Biochemist: The target is a helix-turn-helix domain from Pasteurellaceae: MRISDRLKQILGVKGMSIKEFSELTGISYRSAMNYLNERRYPNVEGLVKIHKALGIGITWLLTGKGVMFQSTM

The starting binder is an antibody Fv, numbered sequentially along each chain: VH: EVQLQQSGAELVRPGASVKLSCTASGFTVTDSAMHWVKQRPEQGLEWIGRILFRNGNTRYAPKFQDKATITADTSSNTAYLQLSSLTSEDTAVYYCTRAHHRSGLGLDYWGQGTTLTVSS VL: DIQMTQTTSSLSASLGDRVTISCRASQDIGIALNWYQQKPDGTVKLLIYYSSNLASGVPSRFSGSGSGTDYSLTISNLEQEDIATYFCQQDLDYPLTFGGGTKVEIK

The two are predicted to dock like this:
Amino acid sequence: MRISDRLKQILGVKGMSIKEFSELTGISYRSAMNYLNERRYPNVEGLVKIHKALGIGITWLLTGKGVMFQSTM
Amino acid sequence: EVQLQQSGAELVRPGASVKLSCTASGFTVTDSAMHWVKQRPEQGLEWIGRILFRNGNTRYAPKFQDKATITADTSSNTAYLQLSSLTSEDTAVYYCTRAHHRSGLGLDYWGQGTTLTVSS
Amino acid sequence: DIQMTQTTSSLSASLGDRVTISCRASQDIGIALNWYQQKPDGTVKLLIYYSSNLASGVPSRFSGSGSGTDYSLTISNLEQEDIATYFCQQDLDYPLTFGGGTKVEIK
Repeated sequence: MRISDRLKQILGVKGMSIKEFSELTGISYRSAMNYLNERRYPNVEGLVKIHKALGIGITWLLTGKGVMFQSTM
Repeated sequence: EVQLQQSGAELVRPGASVKLSCTASGFTVTDSAMHWVKQRPEQGLEWIGRILFRNGNTRYAPKFQDKATITADTSSNTAYLQLSSLTSEDTAVYYCTRAHHRSGLGLDYWGQGTTLTVSS
Repeated sequence: DIQMTQTTSSLSASLGDRVTISCRASQDIGIALNWYQQKPDGTVKLLIYYSSNLASGVPSRFSGSGSGTDYSLTISNLEQEDIATYFCQQDLDYPLTFGGGTKVEIK
């Protein structure tokens, strides 16, 4: 699975629209769409925004290994 | 294999309530959302709402906020759509459908549909 | 709410034809567009997600394109089994909304 596939999985598991993802993370929905279609990878700032807003494990997002959600969520 | 098995056709009177069911098999339901879609010939497809099996969290289209109640029983892998104060406008086919795939909110598996007829 | 419009409600084509179905959004939805096939018996399946991605098990003769407000589903070589109604749907924002459908028939 690619990073974009794991991002799509987050939306599905959380029942979250692209607009909601954008609002919660602070990532513009144009950037969010580009991440989801793999036109662009999230930079370090984008990864931190996703982690902080949604409790996503960065290692899991990048590699598929480890936990999808941090236990604090 | 993934399957969504819906309850059978219903014939009900105006003013009554009905509860439709959708039983999932072939996947882990706690990783997914169940969506409900209404289809009338002249209205096309209308999204009603969805429930997350993990925590029971729901979302509804505004049009259905006071008409529909979506619930789920994770132990039986079953989601329910309850419709209240039925009128002829509620006569339709109702589908349950899954969103769990890497397609985001793409609805990748659909039940067979349940026909509801509201007749005086 | 985001309105989805399929102005062509039905079309007829011959086996082997290239068929294009159009869909328009009431606002810019980027790539947040899905396509579904509903067979005459009521069976529905996902064909295309995020404007152009082919869903698992869908024949390669199906393709999707478009961005912004204008989208197309193309069947490159129409087959008998492609008799169905095709719906577009946006997933940018709730409520999820569908186009009115385009019925494809064989001449």

Where does it sit?

Structural biologist: On the target's loop from Gly15 to Ser17, the helices on either side, and the stretch from Tyr29 to Arg39. Nothing here is measured: the structures are computed, and each outcome reflects how a prediction rates the interface.

Biochemist: The first variant is heavy-chain p.Ser103Arg with light-chain p.Ile31Phe. What do the original residues touch?

Structural biologist: Ser103, in CDR-H3, has no lasting contact, while Ile31, in CDR-L1, rests on target Met33 and Asn37. The variant scores far above the start and becomes the running best. Phe31 lies against target Met33 and Arg39, plausibly suiting a broad ring. Arg103 finds no stable partner, but heavy-chain His101 gains hydrogen bonds to the target backbone at Gln9 and Gly12, so either mutation could be responsible.

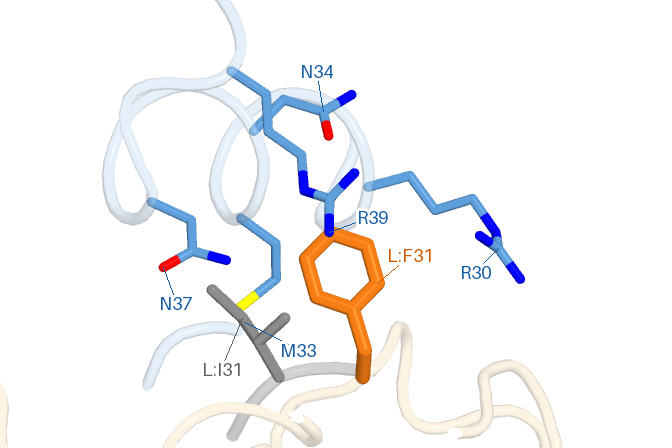
Light-chain p.Ile31Phe near target Met33, Asn37 and Arg39, with the old side chain gray, the new one orange and target residues blue. The close-ups each come from a single predicted structure, whose polar contacts are dashed; only those that persist from model to model count as bonds in the text.

Biochemist: Building on that, what about heavy-chain p.His101Tyr/p.Arg103Gly with light-chain p.Phe31Ile?

Structural biologist: Besides its hydrogen bonds, His101 leans on target Gly12 and Val13; Arg103 is free, and Phe31 covers target Met33 and Arg39. This scores below the running best. Tyr101 touches target Gln9 and Val13 without those bonds, Gly103 grazes Lys8, and Ile31 moves to Leu36 and Asn37. The lost bonds may contribute.

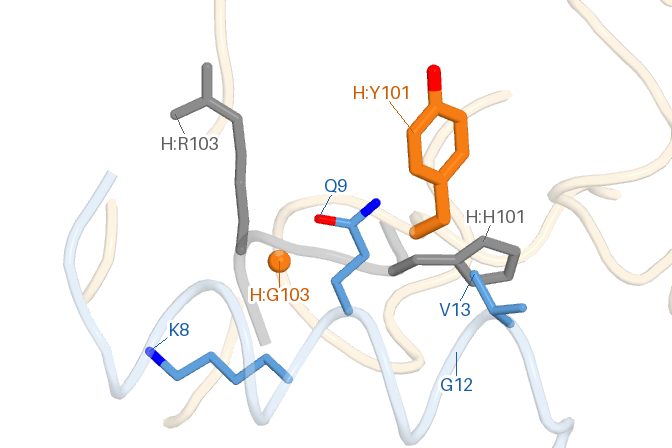
Heavy-chain p.His101Tyr/p.Arg103Gly near target Lys8, Gln9, Gly12 and Val13.

Biochemist: And heavy-chain p.Arg50Tyr with light-chain p.Tyr50Gln?

Structural biologist: Arg50, in CDR-H2, hydrogen-bonds to the target's Gly15 backbone, and light-chain Tyr50, in CDR-L2, lies over target Met33 and Asn37. The pair scores far below the running best, and the binder shifts position. The new heavy-chain tyrosine keeps the Gly15 bond, but Gln50 reaches only Asn37, suggesting that the light-chain ring helps seat the binder.

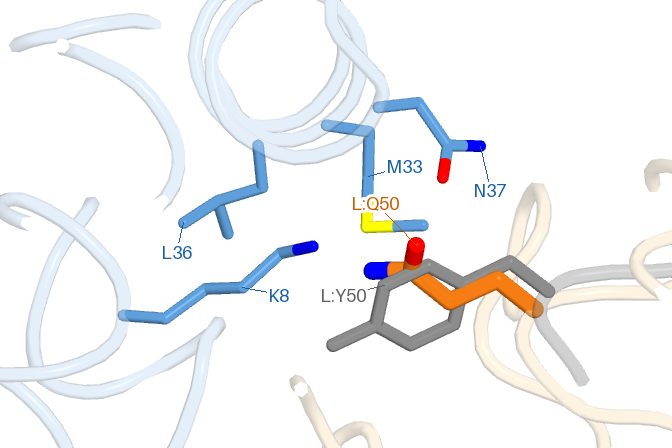
Light-chain p.Tyr50Gln near target Lys8, Met33, Leu36 and Asn37.

Biochemist: How does heavy-chain p.His101Gln fare with light-chain p.Asp91Val?

Structural biologist: His101 holds the target's Gln9 and Gly12 backbone, while Asp91, in CDR-L3, just brushes target Ile18. It scores far below the running best. No reliable arrangement of the complex emerges, so contacts cannot tell us why.

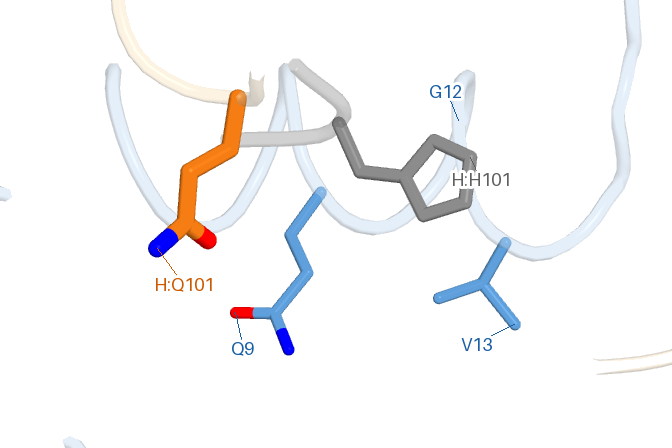
Heavy-chain p.His101Gln, overlaid on the earlier pose, near target Gln9, Gly12 and Val13.

Biochemist: Next comes heavy-chain p.His100Asp with light-chain p.Phe31Ile.

Structural biologist: His100, in CDR-H3, has no regular target partner, and Phe31 sits on target Met33 and Arg39. Together they score far below the running best. Asp100 also stays clear, Ile31 touches target Met33 and Asn37, and light-chain Asp28 loses a backbone hydrogen bond with target Tyr29. Removing the ring may loosen CDR-L1 here, though the aspartate's share is unknown.

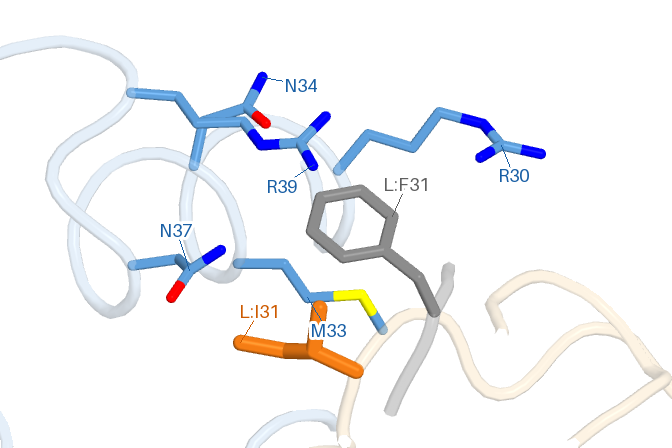
Light-chain p.Phe31Ile near target Met33, Asn37 and Arg39.

Biochemist: What about light-chain p.Gly30Ser/p.Phe31Leu?

Structural biologist: Gly30 skims target Tyr29, Arg30 and Met33, beside Phe31 on Met33 and Arg39. This variant scores far below the running best and has no dependable placement. Glycine may leave room that serine would fill, but that is a guess.

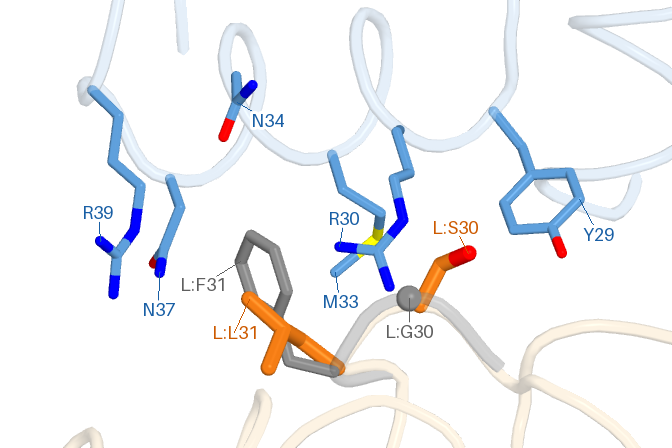
Light-chain p.Gly30Ser/p.Phe31Leu, overlaid on the earlier pose, near target Tyr29, Arg30, Met33 and Arg39.

Biochemist: And heavy-chain p.Gly104Tyr with light-chain p.Leu92Arg?

Structural biologist: Gly104, in CDR-H3, lightly meets target Lys8. Leu92, in CDR-L3, pairs its backbone with target Ile18 and Lys19 and nestles against both and Tyr29. The result scores far below the running best, with its docking uncertain. Arginine probably suits that greasy patch beside a lysine poorly, and tyrosine may crowd the heavy-chain loop.

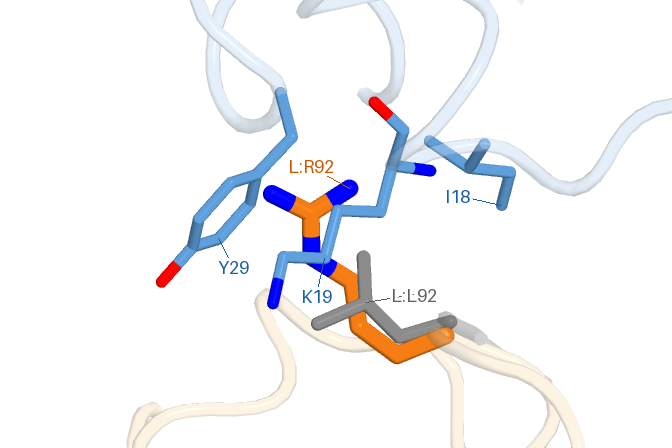
Light-chain p.Leu92Arg, overlaid on the earlier pose, near target Ile18, Lys19 and Tyr29.

Biochemist: What happens with light-chain p.Asp91Leu/p.Tyr94Lys?

Structural biologist: Asp91 grazes target Ile18; Tyr94, also in CDR-L3, hydrogen-bonds to the target's Gly15 backbone and rests on Ser17. The pair scores far below the running best, yielding no trustworthy structure. Both hydrophobic replacements of Asp91 have now fared badly, though always alongside another mutation.

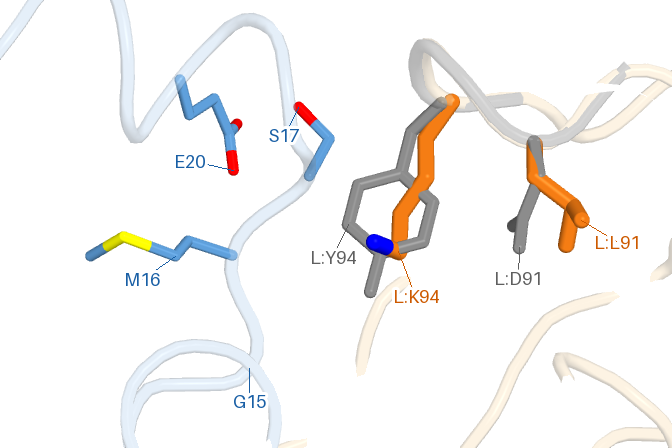
Light-chain p.Asp91Leu/p.Tyr94Lys, overlaid on the earlier pose, near target Gly15, Met16, Ser17 and Glu20.

Biochemist: And light-chain p.Asp28Gln/p.Asn53Leu?

Structural biologist: Asp28, in CDR-L1, makes a salt bridge with target Arg30 and a backbone hydrogen bond with Tyr29. Asn53, in CDR-L2, hydrogen-bonds to target Asn37. This scores far below the running best. Leucine's side chain cannot form hydrogen bonds, but with the complex unresolved the cause stays open.

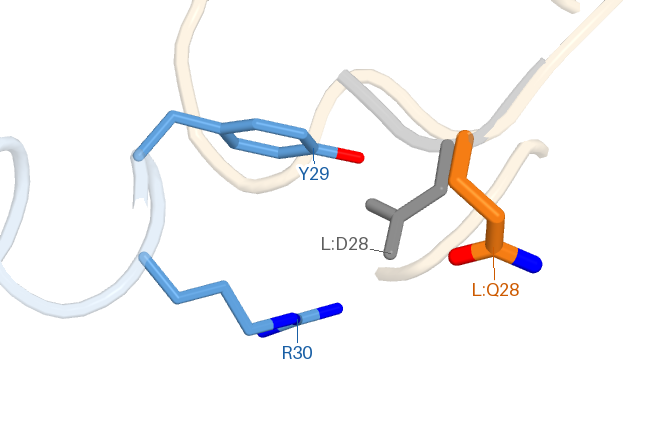
Light-chain p.Asp28Gln, overlaid on the earlier pose, near target Tyr29 and Arg30.

Biochemist: Then heavy-chain p.Arg102Met with light-chain p.Asp28Glu?

Structural biologist: Arg102, in CDR-H3, lies along target Met1 and Gln9, while Asp28 engages target Tyr29 and Arg30. The variant scores far below the running best. Met102 only brushes target Asp5 and Gln9, and Glu28 holds nothing consistently. Keeping the negative charge apparently does not ensure that a longer side chain fits.

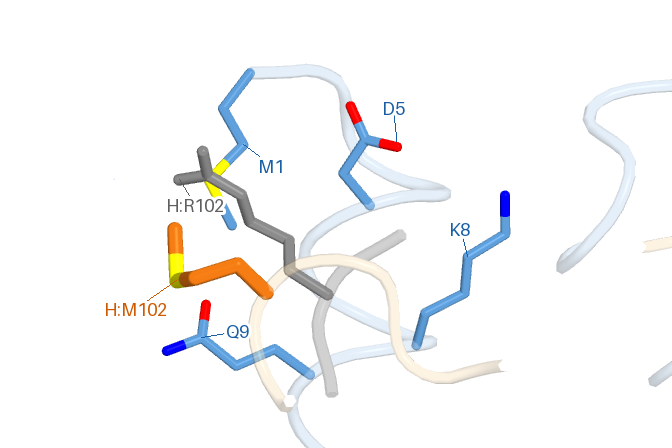
Heavy-chain p.Arg102Met near target Met1, Asp5, Lys8 and Gln9.

Biochemist: What of heavy-chain p.Gly106Leu with light-chain p.Asp91Glu/p.Leu92Phe?

Structural biologist: Gly106, in CDR-H3, stays off the target, Asp91 skims target Ile18, and Leu92 sits among Ile18, Lys19 and Tyr29. This scores above the running best and replaces it. Phe92 keeps leucine's partners and backbone bonds, perhaps filling the patch better. Glu91 still skims Ile18, and Leu106 has no lasting contact. CDR-H3 also rearranges: heavy-chain Gly104 bonds backbone to backbone with target Lys8, while heavy-chain His101 gives up its hydrogen bonds. No single mutation can take the credit.

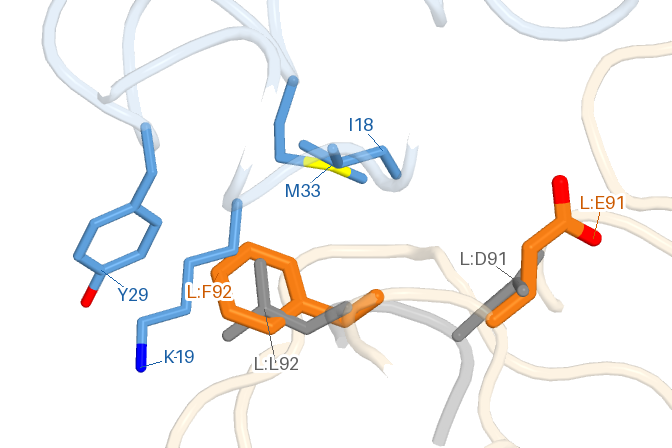
Light-chain p.Asp91Glu/p.Leu92Phe near target Ile18, Lys19, Tyr29 and Met33.

Biochemist: From there, how does heavy-chain p.His101Ile do with light-chain p.Phe31Ile?

Structural biologist: His101 now touches just target Val13, and Phe31 spans target Met33, Asn37 and Arg39. It scores about level with the running best, which stays. Ile101 rests on target Gly12 and Val13, Ile31 keeps only Asn37, and light-chain Phe92 reaches Met33. That cover may compensate, so the ring at 31 seems dispensable in this setting.

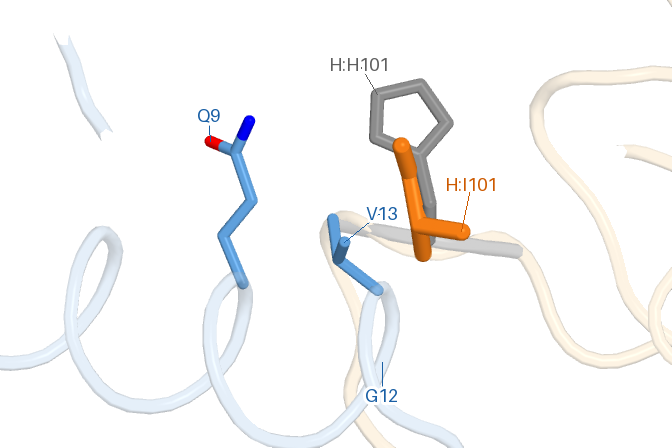
Heavy-chain p.His101Ile near target Gln9, Gly12 and Val13.

Biochemist: And light-chain p.Phe92Leu/p.Tyr94Pro?

Structural biologist: Phe92 lies against target Ile18, Lys19 and Tyr29; Tyr94 bonds to the target's Gly15 backbone and touches Ser17 and Glu20. The pair scores below the running best. Leu92 keeps its packing but loses the Ile18 backbone bond, and Pro94 meets only Ser17. Proline lacks tyrosine's reach and hydroxyl, which likely contributes.

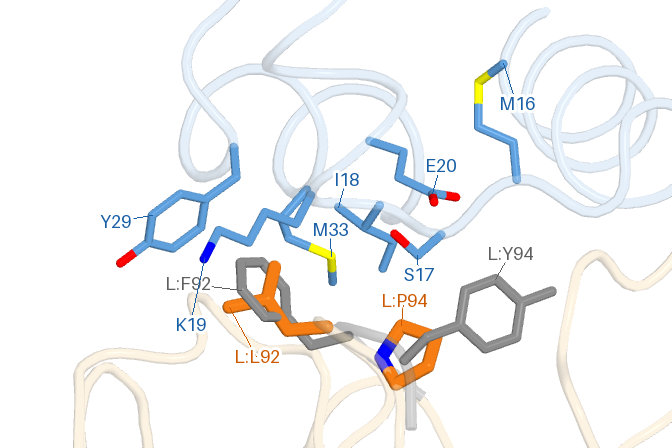
Light-chain p.Phe92Leu/p.Tyr94Pro near target Ser17, Ile18, Lys19, Glu20 and Tyr29.

Biochemist: What about heavy-chain p.Arg103Ser/p.Gly104Ser?

Structural biologist: Arg103 grazes target Lys8, whose backbone bonds with Gly104. This one scores below the running best. Ser103 makes no stable contact, and Ser104 rests on target Leu11 without the Lys8 bond. Glycine may let the loop approach the helix more closely.

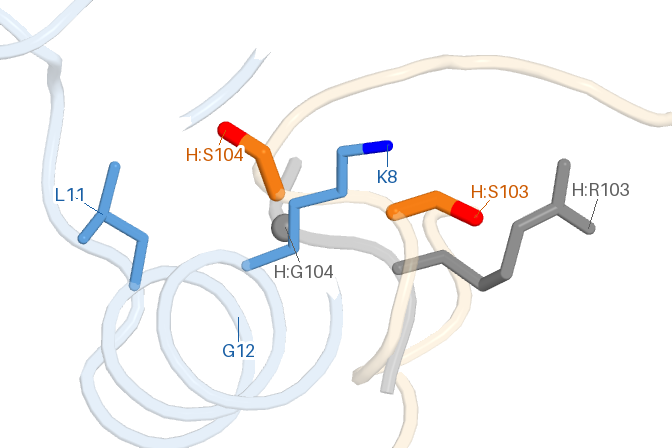
Heavy-chain p.Arg103Ser/p.Gly104Ser near target Lys8, Leu11 and Gly12.

Biochemist: And heavy-chain p.His100Asp with light-chain p.Asp28Tyr?

Structural biologist: His100 remains free, while Asp28 hydrogen-bonds to target Tyr29 and forms a salt bridge with Arg30. The variant scores above the running best and takes over. Tyr28 spreads across target Tyr29, Arg30 and Met33, so broad packing may outweigh the salt bridge. Asp100 has no consistent partner but could act indirectly, as heavy-chain His101 regains its bond to target Gly12.

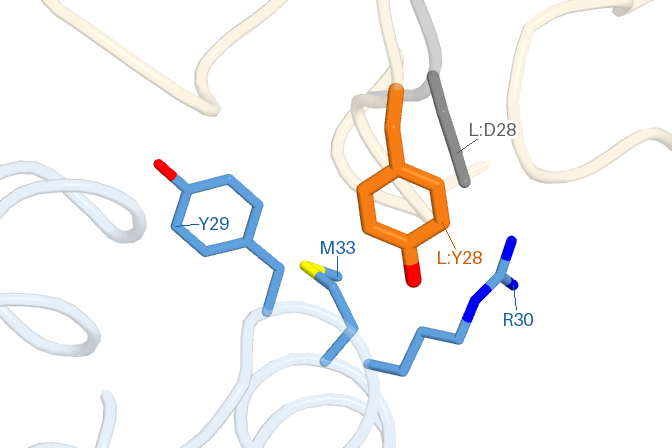
Light-chain p.Asp28Tyr near target Tyr29, Arg30 and Met33.

Biochemist: How about heavy-chain p.Arg59His with light-chain p.Tyr28Asp?

Structural biologist: Arg59, in CDR-H2, forms a salt bridge with target Glu20, and Tyr28 covers target Tyr29, Arg30 and Met33. It scores far below the running best. His59 hardly reaches Glu20, while Asp28 recovers its polar contacts but leaves Met33. Earlier running bests carried Asp28, so the lost Glu20 bridge probably shares the blame.

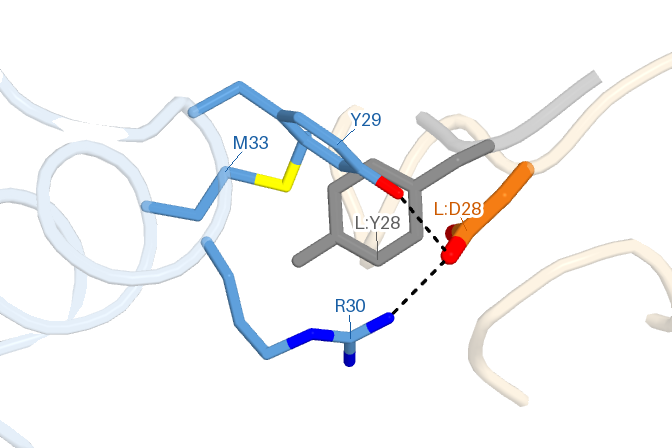
Light-chain p.Tyr28Asp near target Tyr29, Arg30 and Met33.

Biochemist: Which design is best overall?

Structural biologist: The one carrying heavy-chain p.His100Asp/p.Ser103Arg/p.Gly106Leu and light-chain p.Asp28Tyr/p.Ile31Phe/p.Asp91Glu/p.Leu92Phe. It scores far above the start, and its interface is confidently predicted. Its sequence is: VH: EVQLQQSGAELVRPGASVKLSCTASGFTVTDSAMHWVKQRPEQGLEWIGRILFRNGNTRYAPKFQDKATITADTSSNTAYLQLSSLTSEDTAVYYCTRADHRRGLLLDYWGQGTTLTVSS VL: DIQMTQTTSSLSASLGDRVTISCRASQYIGFALNWYQQKPDGTVKLLIYYSSNLASGVPSRFSGSGSGTDYSLTISNLEQEDIATYFCQQEFDYPLTFGGGTKVEIK

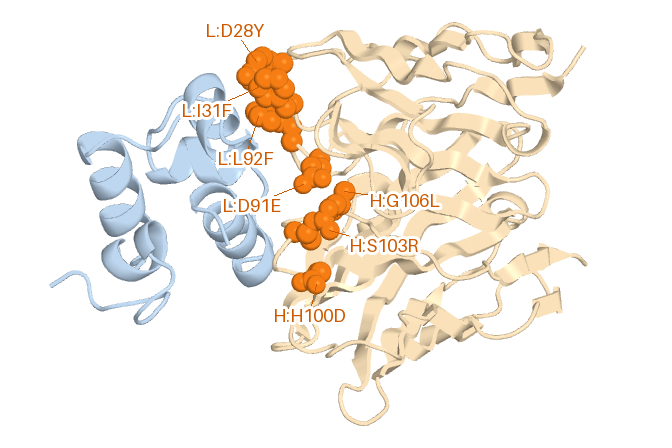
The final complex, with the target pale blue, the binder pale orange and the side chains that differ from the start as orange spheres.

Biochemist: So what does this target want from a binder?

Structural biologist: The predictions favor aromatic rings at light-chain 28, 31, 50 and 92 around target Met33, extending to Tyr29, Arg39, Leu36 and Ile18, although isoleucine can serve at 31 in one setting. They favor light-chain 92 pairing with the target's Ile18 and Lys19 backbone, and light-chain Tyr94 and heavy-chain Arg50 hydrogen-bonding to target Gly15. Opposite charges meet where heavy-chain Arg59 faces target Glu20 and light-chain Asp93 faces target Lys19. Heavy-chain His101 and Arg102 line the target helix from Gln9 to Val13.

They lean toward keeping glycine at light-chain 30 and heavy-chain 104, and an acid at light-chain 91. They disfavor arginine at light-chain 92, lysine or proline at 94, and glutamine or glutamate at 28. Because every variant combines mutations, each of these preferences remains an inference.